The target is the bacterial addiction module toxin RelE.

Target sequence: MVKNIKIYQEKDGYVPLLDWMDKLPVKVQDKCIEKIERLSVYGNQLRRPHCDYLEEGIWELRIQHQRVNYRILYFFHGNQVVILSHGLKKTKTVPKKEIKKAIERRDRYIQDPKSHTYKE

Starting nanobody, numbered sequentially along the chain: QVQLVESGGGMVQPGGSLRLSCAASGFNFRLYAMSWVRRAPGKGPEWVSTISGLRGSTSYADSVKGRFTISRDNAKNTLYLQMNSLKPEDTALYYCARNGSWSPHGTISHWGQGTQVTVSS

The predicted pose of the binder on its target:
Amino acid sequence: MVKNIKIYQEKDGYVPLLDWMDKLPVKVQDKCIEKIERLSVYGNQLRRPHCDYLEEGIWELRIQHQRVNYRILYFFHGNQVVILSHGLKKTKTVPKKEIKKAIERRDRYIQDPKSHTYKE
Amino acid sequence: QVQLVESGGGMVQPGGSLRLSCAASGFNFRLYAMSWVRRAPGKGPEWVSTISGLRGSTSYADSVKGRFTISRDNAKNTLYLQMNSLKPEDTALYYCARNGSWSPHGTISHWGQGTQVTVSS
Repeated sequence: MVKNIKIYQEKDGYVPLLDWMDKLPVKVQDKCIEKIERLSVYGNQLRRPHCDYLEEGIWELRIQHQRVNYRILYFFHGNQVVILSHGLKKTKTVPKKEIKKAIERRDRYIQDPKSHTYKE
Repeated sequence: QVQLVESGGGMVQPGGSLRLSCAASGFNFRLYAMSWVRRAPGKGPEWVSTISGLRGSTSYADSVKGRFTISRDNAKNTLYLQMNSLKPEDTALYYCARNGSWSPHGTISHWGQGTQVTVSS
């Protein structure tokens, strides 16, 4: 079932995903959009190697380009997928600091979704 | 399946205005940059305007800047082109197009059938 993608926004207007994507090469942007669209189509049916579970309801979406690994953190909220983070560039695992940040953003989102959803 | 359906073309006098619409379906519209491209009789395609995905930043060809305005309504999956101060050289078949990414700098991946705009006295 197709899921709505929601994009997390801080109350001050900062949008982690969008601010990061603006700085990427076009080919990387294309891969990120393809992966996000696949996530919207498959939702919780999406499997490795496209995504993996991290902890406390936080998932990672995996994008690779020319040996550079990117991770986008998200969670499920009802019939929605909420993208919490910019892309995280690293060779192995998502740092615990970034997972903690995603958990804090999820908690803020759940408490007040309207204030933390990027509007078009 | 990606579908792009243009409407709003027609015949108008020089100096007139038209608003083109493009209904999009079969993809996550808000994630993609969208463009207008036109083809005048006997000529190749000419890029007119692009609006980025998600943030909606806009760009225009020099020949239309200040006269045309691209916009989108992501809730209705619709792309628009407001055309003011029309000139005979704006006569063309206008295509709605989807870029390959949310970035306005990418190539066009899908095209509609086009809507005819004719500017003549």

All structures and outcomes described here were predicted by computation, and none was measured.

## Design 1: W102->Y

The first swap replaced W102 in the binder's CDR3 with tyrosine. The starting nanobody had no reliable placement on RelE, so the tryptophan's contacts were unknown.

The modelled interface improved, and this design became the template, the running best on which further swaps were made. Y102 lay against target M21, D22, Q29 and I33, hydrogen bonding to the backbone of M21 and D22 and to the D22 side chain. A smaller ring tipped with a hydroxyl probably suited this partly hydrophobic, partly polar site.

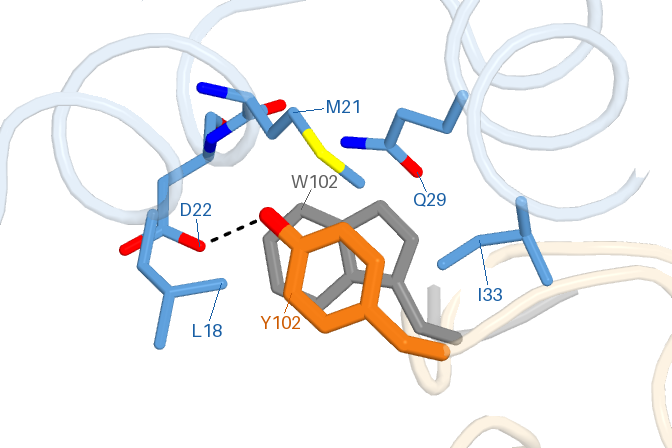
W102->Y, with the old side chain in gray, the new one in orange, and target L18, M21, D22, Q29 and I33 in blue. Throughout, dashed lines are the polar contacts of just the one model drawn; the text counts only contacts that most of the models share.

## Design 2: S103->I

Binder S103, which hydrogen bonded to target Q29 from CDR3, became isoleucine. The modelled interface deteriorated. I103 rested against Q29 without the bond, and binder R55 gained packing against target D22. A bulky, wholly nonpolar side chain may have been a poor neighbour for the glutamine amide.

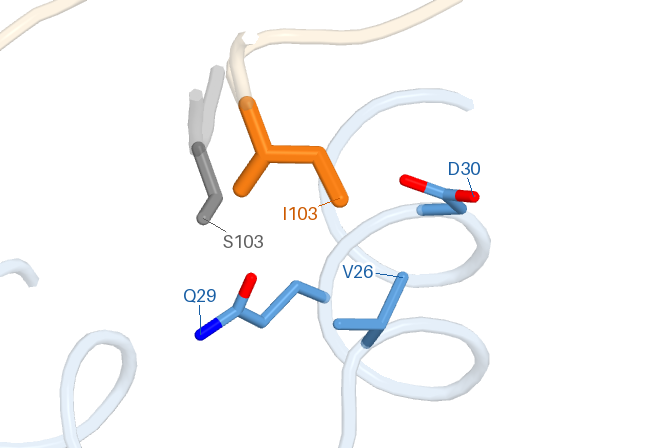
S103->I beside target V26, Q29 and D30.

## Design 3: L54->W, R55->K, Y102->L

In the binder's CDR2, L54 touched target I7 and L18, while R55 lay along L18 and formed salt bridges with D19 and D22. Both were swapped, along with Y102 at the target's M21 and D22.

The modelled interface deteriorated sharply, leaving no dependable placement. Leucine could not make the tyrosine's hydrogen bonds, but the CDR2 swaps may also have contributed.

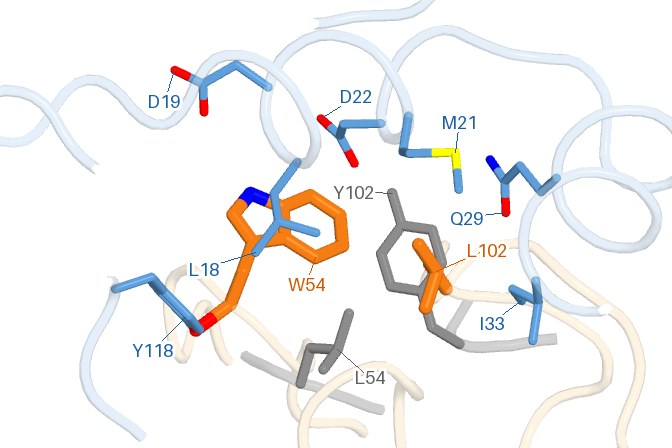
Y102->L and L54->W with target L18, D19, M21, D22, Q29, I33 and Y118.

## Design 4: H105->V

Valine replaced H105, a CDR3 residue that only grazed target V26. The modelled interface was essentially unchanged, and the template was kept. V105 made no lasting contact, suggesting a peripheral position. Binder Y102 also lost its bond to the target D22 side chain, apparently at little cost.

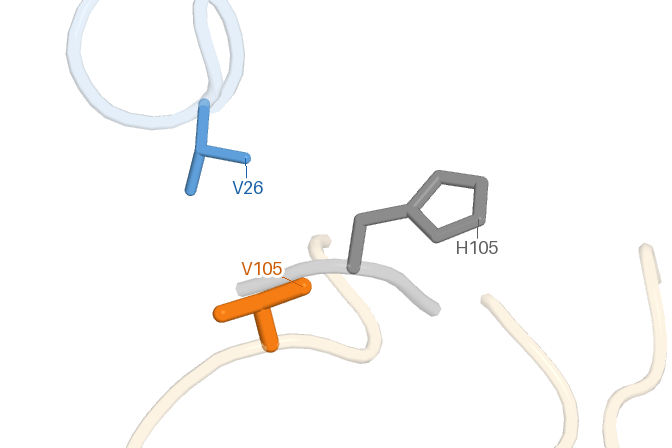
H105->V near target V26.

## Design 5: Y102->F

This swap removed only the hydroxyl of binder Y102, the group that bonded to target M21 and D22. The modelled interface deteriorated, and the nanobody could no longer be placed with confidence. An aromatic ring alone seemed insufficient. Since design 4 had tolerated losing the bond to the D22 side chain, the bonds to the target backbone were probably the important ones.

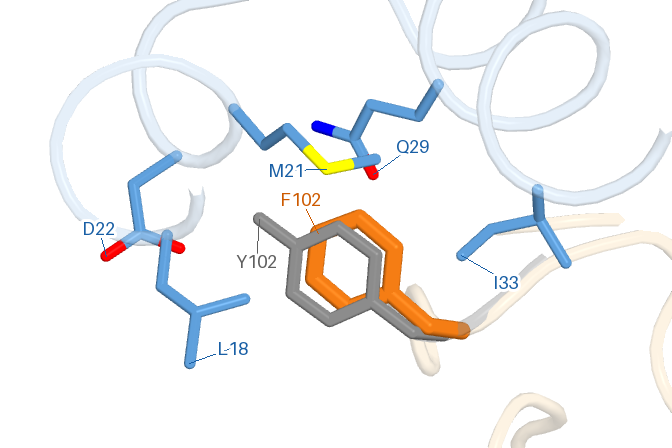
Y102->F among target L18, M21, D22, Q29 and I33.

## Design 6: N28->D

In CDR1, N28 leaned on target E37 and bonded to it through the binder backbone. Swapping in aspartate left the modelled interface about level, so the template stood.

D28 kept the backbone bond but lost the packing, while binder L54 gained a backbone hydrogen bond to target Y118. A bond that needed no particular side chain may explain why an acid was tolerated so near a glutamate.

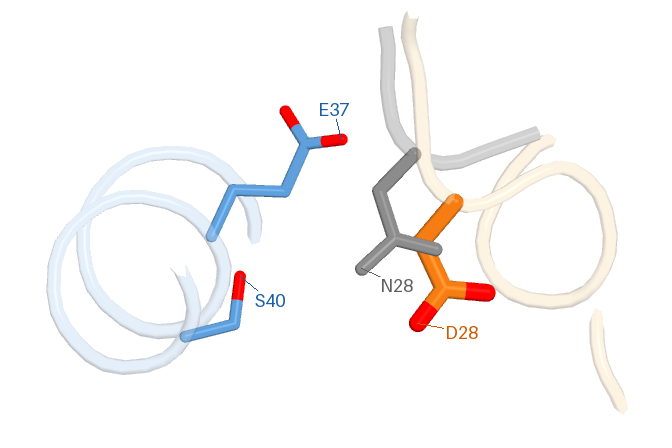
N28->D next to target E37 and S40.

## Design 7: L54->R, R55->W, S101->K

Binder L54 had touched target I7 and L18, and R55 had paired with target D19 and D22. S101 in CDR3 sat against target Q29, D30 and I33, bonding to D30 through both backbone and side chain.

With all three swapped, the modelled interface deteriorated severely and no clear pose emerged. Removal of the salt-bridging arginine and crowding at position 101 were both plausible causes.

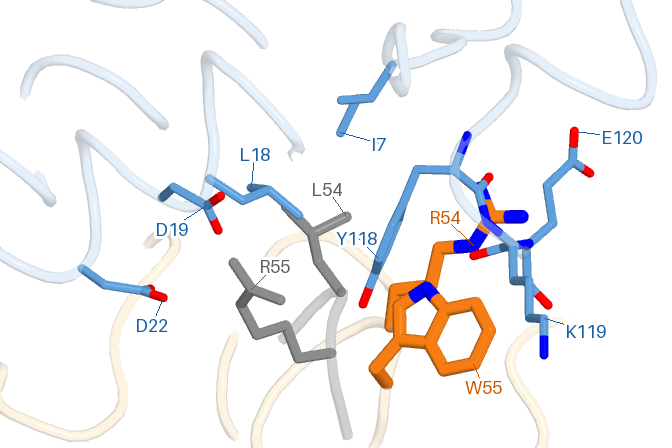
R55->W and L54->R laid onto the template's pose, with target I7, L18, D19, D22 and Y118 to E120.

## Design 8: L31->T

Threonine replaced L31, a CDR1 residue in contact with target E37. This single swap made the modelled interface deteriorate greatly, and the binder's position became uncertain. The E37 contact alone did not explain so large an effect. Perhaps the shorter, more polar threonine covered the neighbouring hydrophobic surface less well.

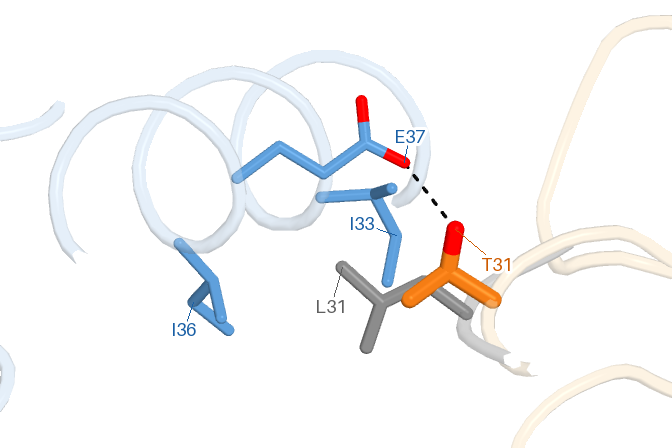
L31->T facing target I33, I36 and E37.

## Design 9: F27->L, S101->R, Y102->I

F27 in CDR1 had only brushed target E37, whereas binder S101 bonded to target D30 and Y102 to target M21 and D22. A steep deterioration of the modelled interface followed these swaps, with no trustworthy pose. The loss of both CDR3 hydroxyls was a likely cause, although no swap was isolated.

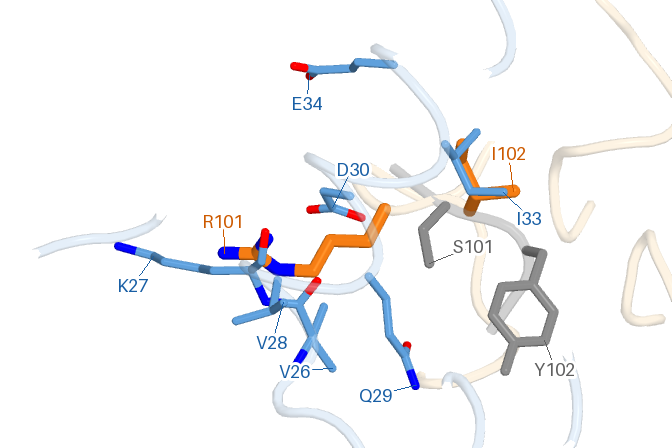
Y102->I and S101->R laid onto the template's pose, with target V26 to D30, I33 and E34.

## Design 10: L54->W, R55->K, Y102->F

This design changed the CDR2 residues facing target I7, L18, D19 and D22, and removed the Y102 hydroxyl that reached the target backbone. The modelled interface deteriorated heavily, and the nanobody found no settled position. The drop exceeded that from Y102->F alone, suggesting that one or both CDR2 swaps added harm.

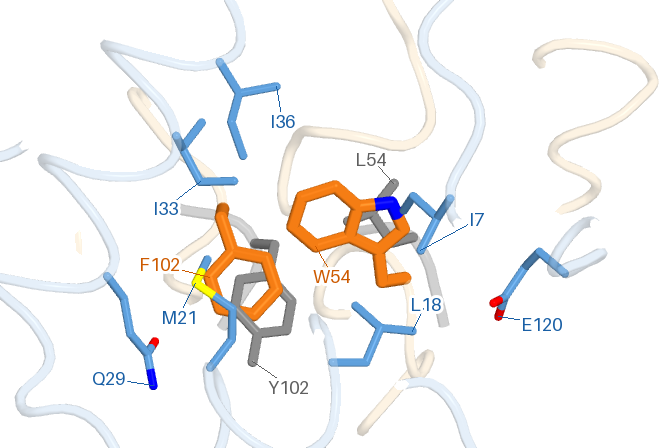
L54->W and Y102->F with target I7, L18, M21, Q29, I33, I36 and E120.

## Design 11: S101->R

Binder S101, tucked against target Q29, D30 and I33, was changed to arginine on its own. The modelled interface deteriorated drastically, and no new contacts could be assigned. Although arginine could in principle pair with D30, this close approach to the helix probably required a small residue whose hydroxyl met the carboxylate at short range.

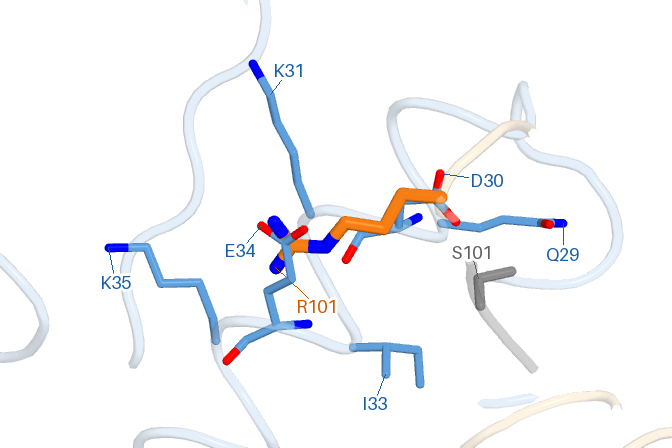
S101->R laid onto the template's pose, with target Q29, D30, K31, I33, E34 and K35.

## Design 12: L31->Y, S101->R, Y102->L

These swaps replaced the binder's leucine at target E37, its serine at D30 and its tyrosine at M21 and D22. The modelled interface deteriorated by a wide margin, without a credible pose. S101->R alone had done similar damage, so little could be learned about tyrosine at position 31.

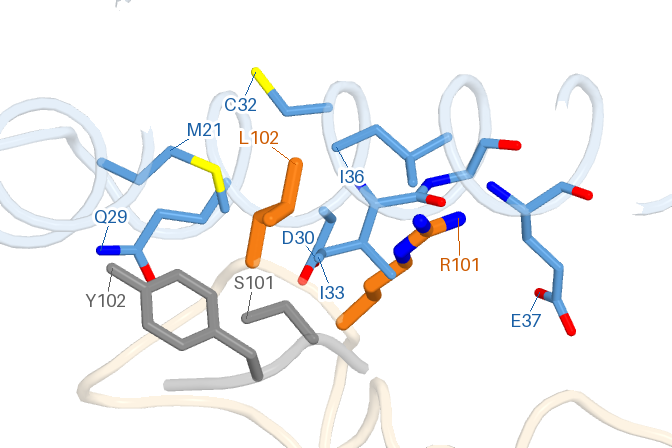
Y102->L and S101->R laid onto the template's pose, with target residues including M21, Q29, D30, I33 and E37.

## Design 13: G106->V

G106 in CDR3, in marginal contact with target V26, became valine. The modelled interface deteriorated, even though V106 now reached target D30. The contacts did not account for this, but the loop may have needed glycine's backbone freedom.

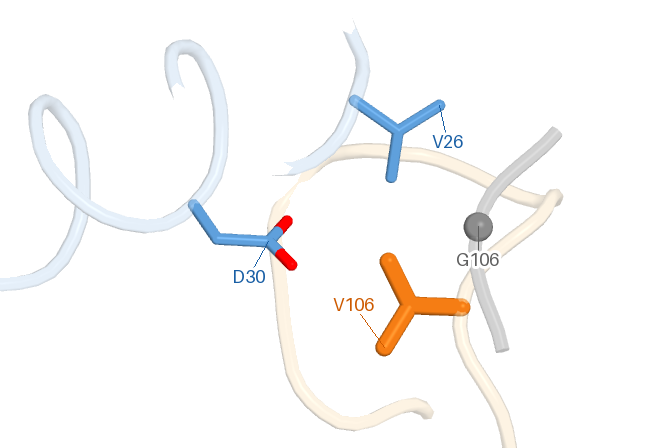
G106->V near target V26 and D30.

## Design 14: N28->T

Threonine took the place of binder N28, which had rested on target E37 and made a backbone bond to it. The modelled interface improved, and the design became the template, carrying T28 and Y102.

T28 kept both contacts and added a side-chain hydrogen bond to E37. That bond may have helped, as may the compact, beta-branched shape of threonine.

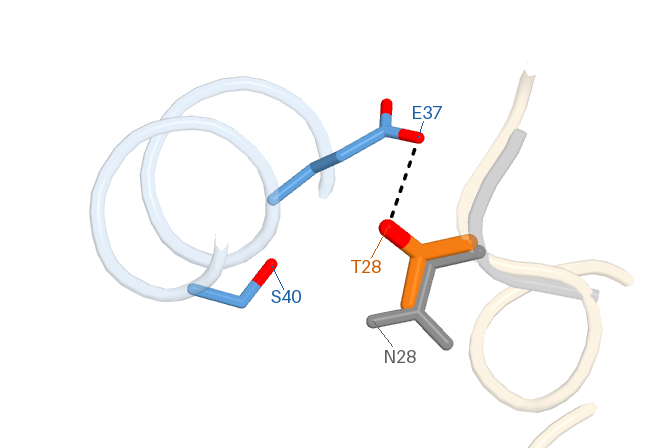
N28->T beside target E37 and S40.

## Design 15: L31->I, R55->K, Y102->T

In the new template, binder L31 lay across target I33, I36 and E37. R55 still paired with target D19 and D22, and Y102 still bonded to target M21 and D22.

Swapping all three caused the modelled interface to deteriorate sharply, with no reliable placement. Threonine offered a hydroxyl but was probably too short to stand in for tyrosine, though the two conservative swaps could not be cleared of blame.

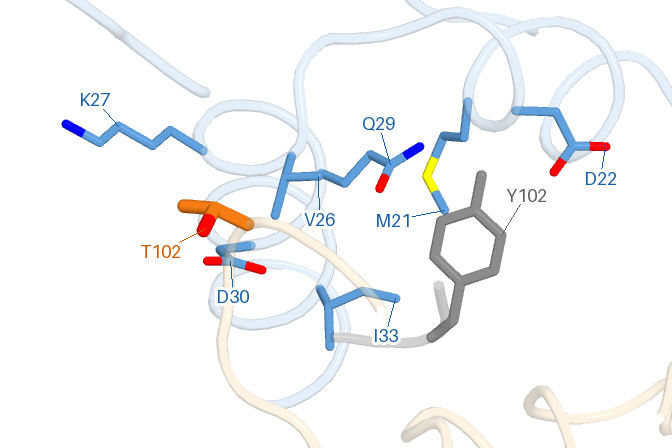
Y102->T laid onto the template's pose, with target M21, D22, V26, K27, Q29, D30 and I33.

## Design 16: R55->K, Y102->M, G106->A

Before these swaps, binder R55 and Y102 converged on target D22 and its neighbours, while G106 skimmed target V26. The modelled interface deteriorated greatly, and the nanobody adopted a different pose.

K55 now met target V26 and Q29, with hydrogen bonds to Q29 and the L24 backbone. M102 settled on target I33 and I36, and A106 had no stable partner. Weakening both links to the D22 region together may have let the binder drift.

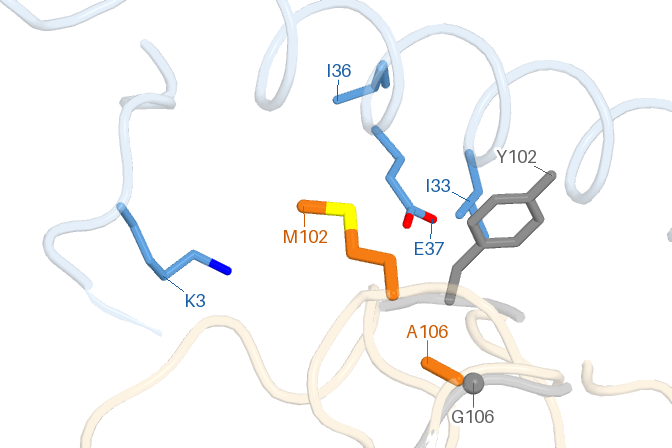
Y102->M and G106->A with target K3, I33, I36 and E37, the old binder laid onto the new pose.

## Design 17: L31->W, G100->K, Y102->L

Binder L31 had covered target I33, I36 and E37, G100 in CDR3 had just reached target D30, and Y102 had bonded to target M21 and D22. The result was a large deterioration of the modelled interface, with a shifted pose.

W31 contacted target I7, I33 and I36, L102 contacted target M21 and I33, and K100 grazed target V26 and Q29. CDR1 lost the hydrogen bonds from T28 and Y32 to target E37 and from R30 to the target I5 backbone. Hydrophobic contact apparently could not replace the polar bonds that set the binder's position.

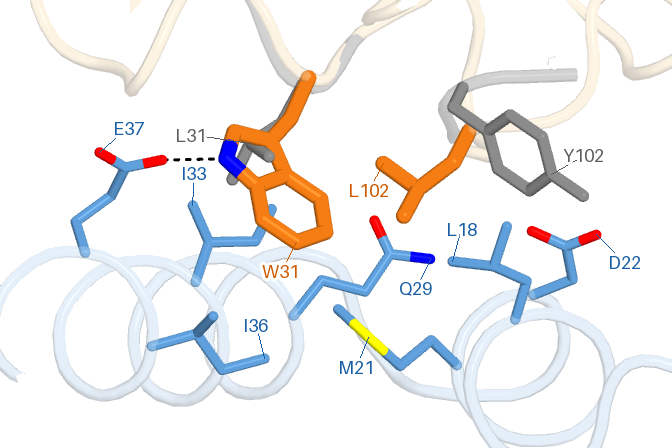
Y102->L and L31->W with target L18, M21, D22, Q29, I33, I36 and E37, the old binder laid onto the new pose.

## Design 18: T28->V, G100->K, S103->T

Binder T28 had bonded to target E37 through backbone and side chain, G100 had lightly touched target D30, and S103 had bonded to target Q29. With these swaps the modelled interface improved, and all three entered the template.

V28 retained the packing and backbone bond at E37, K100 lay against D30, and T103 only brushed Q29. Binder L31 gained contact with target I5 and R55 a backbone bond to target K119, while binder R30 lost a salt bridge to target E120. The side-chain bonds at 28 and 103 thus seemed dispensable. Lysine may have suited the acidic surface, though it formed no salt bridge and no single swap could be credited.

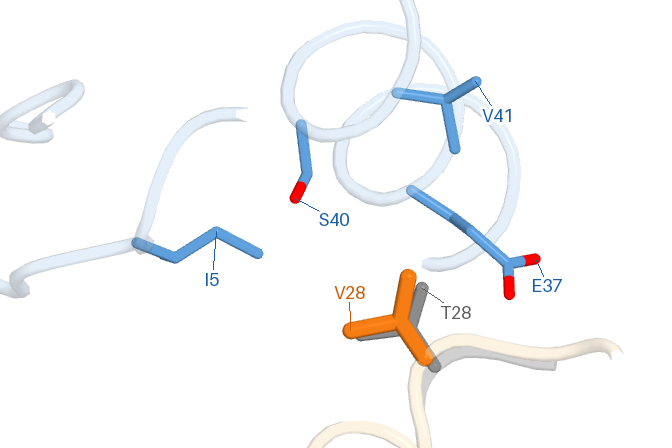
T28->V with target I5, E37, S40 and V41.

## The resulting nanobody

Design 18 was the best overall, differing from the start by N28->V, G100->K, W102->Y and S103->T. Its modelled interface had improved greatly over the starting one, although the prediction was only moderately confident.

Final sequence: QVQLVESGGGMVQPGGSLRLSCAASGFVFRLYAMSWVRRAPGKGPEWVSTISGLRGSTSYADSVKGRFTISRDNAKNTLYLQMNSLKPEDTALYYCARNKSYTPHGTISHWGQGTQVTVSS

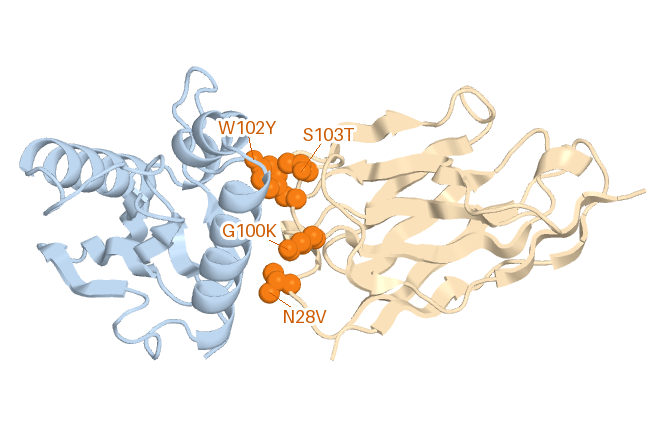
The whole final complex, with RelE in pale blue, the binder in pale orange and the side chains that differ from the start as orange spheres.

## What RelE wanted from a binder

The predictions favored a binder anchored on the target helices spanning L18 to V41. In CDR3 they favored tyrosine at 102, with its ring against target M21, Q29 and I33 and its hydroxyl on the backbone of M21 and D22. Beside it they favored a small serine at 101, bonded to target D30.

In CDR1, the preference was for leucine at 31 over target I5, I33 and I36, with binder Y32 and the backbone of residue 28 bonding to target E37. Threonine or valine suited position 28. In CDR2, the best designs kept L54 on target L18 and R55 paired with target D19 and D22, though neither was swapped alone. K100 and T103 were likewise supported only in combination, and position 105 tolerated valine.

The predictions argued against replacing Y102, even with phenylalanine, and against a long basic residue at 101, threonine at 31, isoleucine at 103 or valine at 106. Overall, they favored well-placed hydrogen bonds next to snug hydrophobic contacts over added hydrophobic bulk.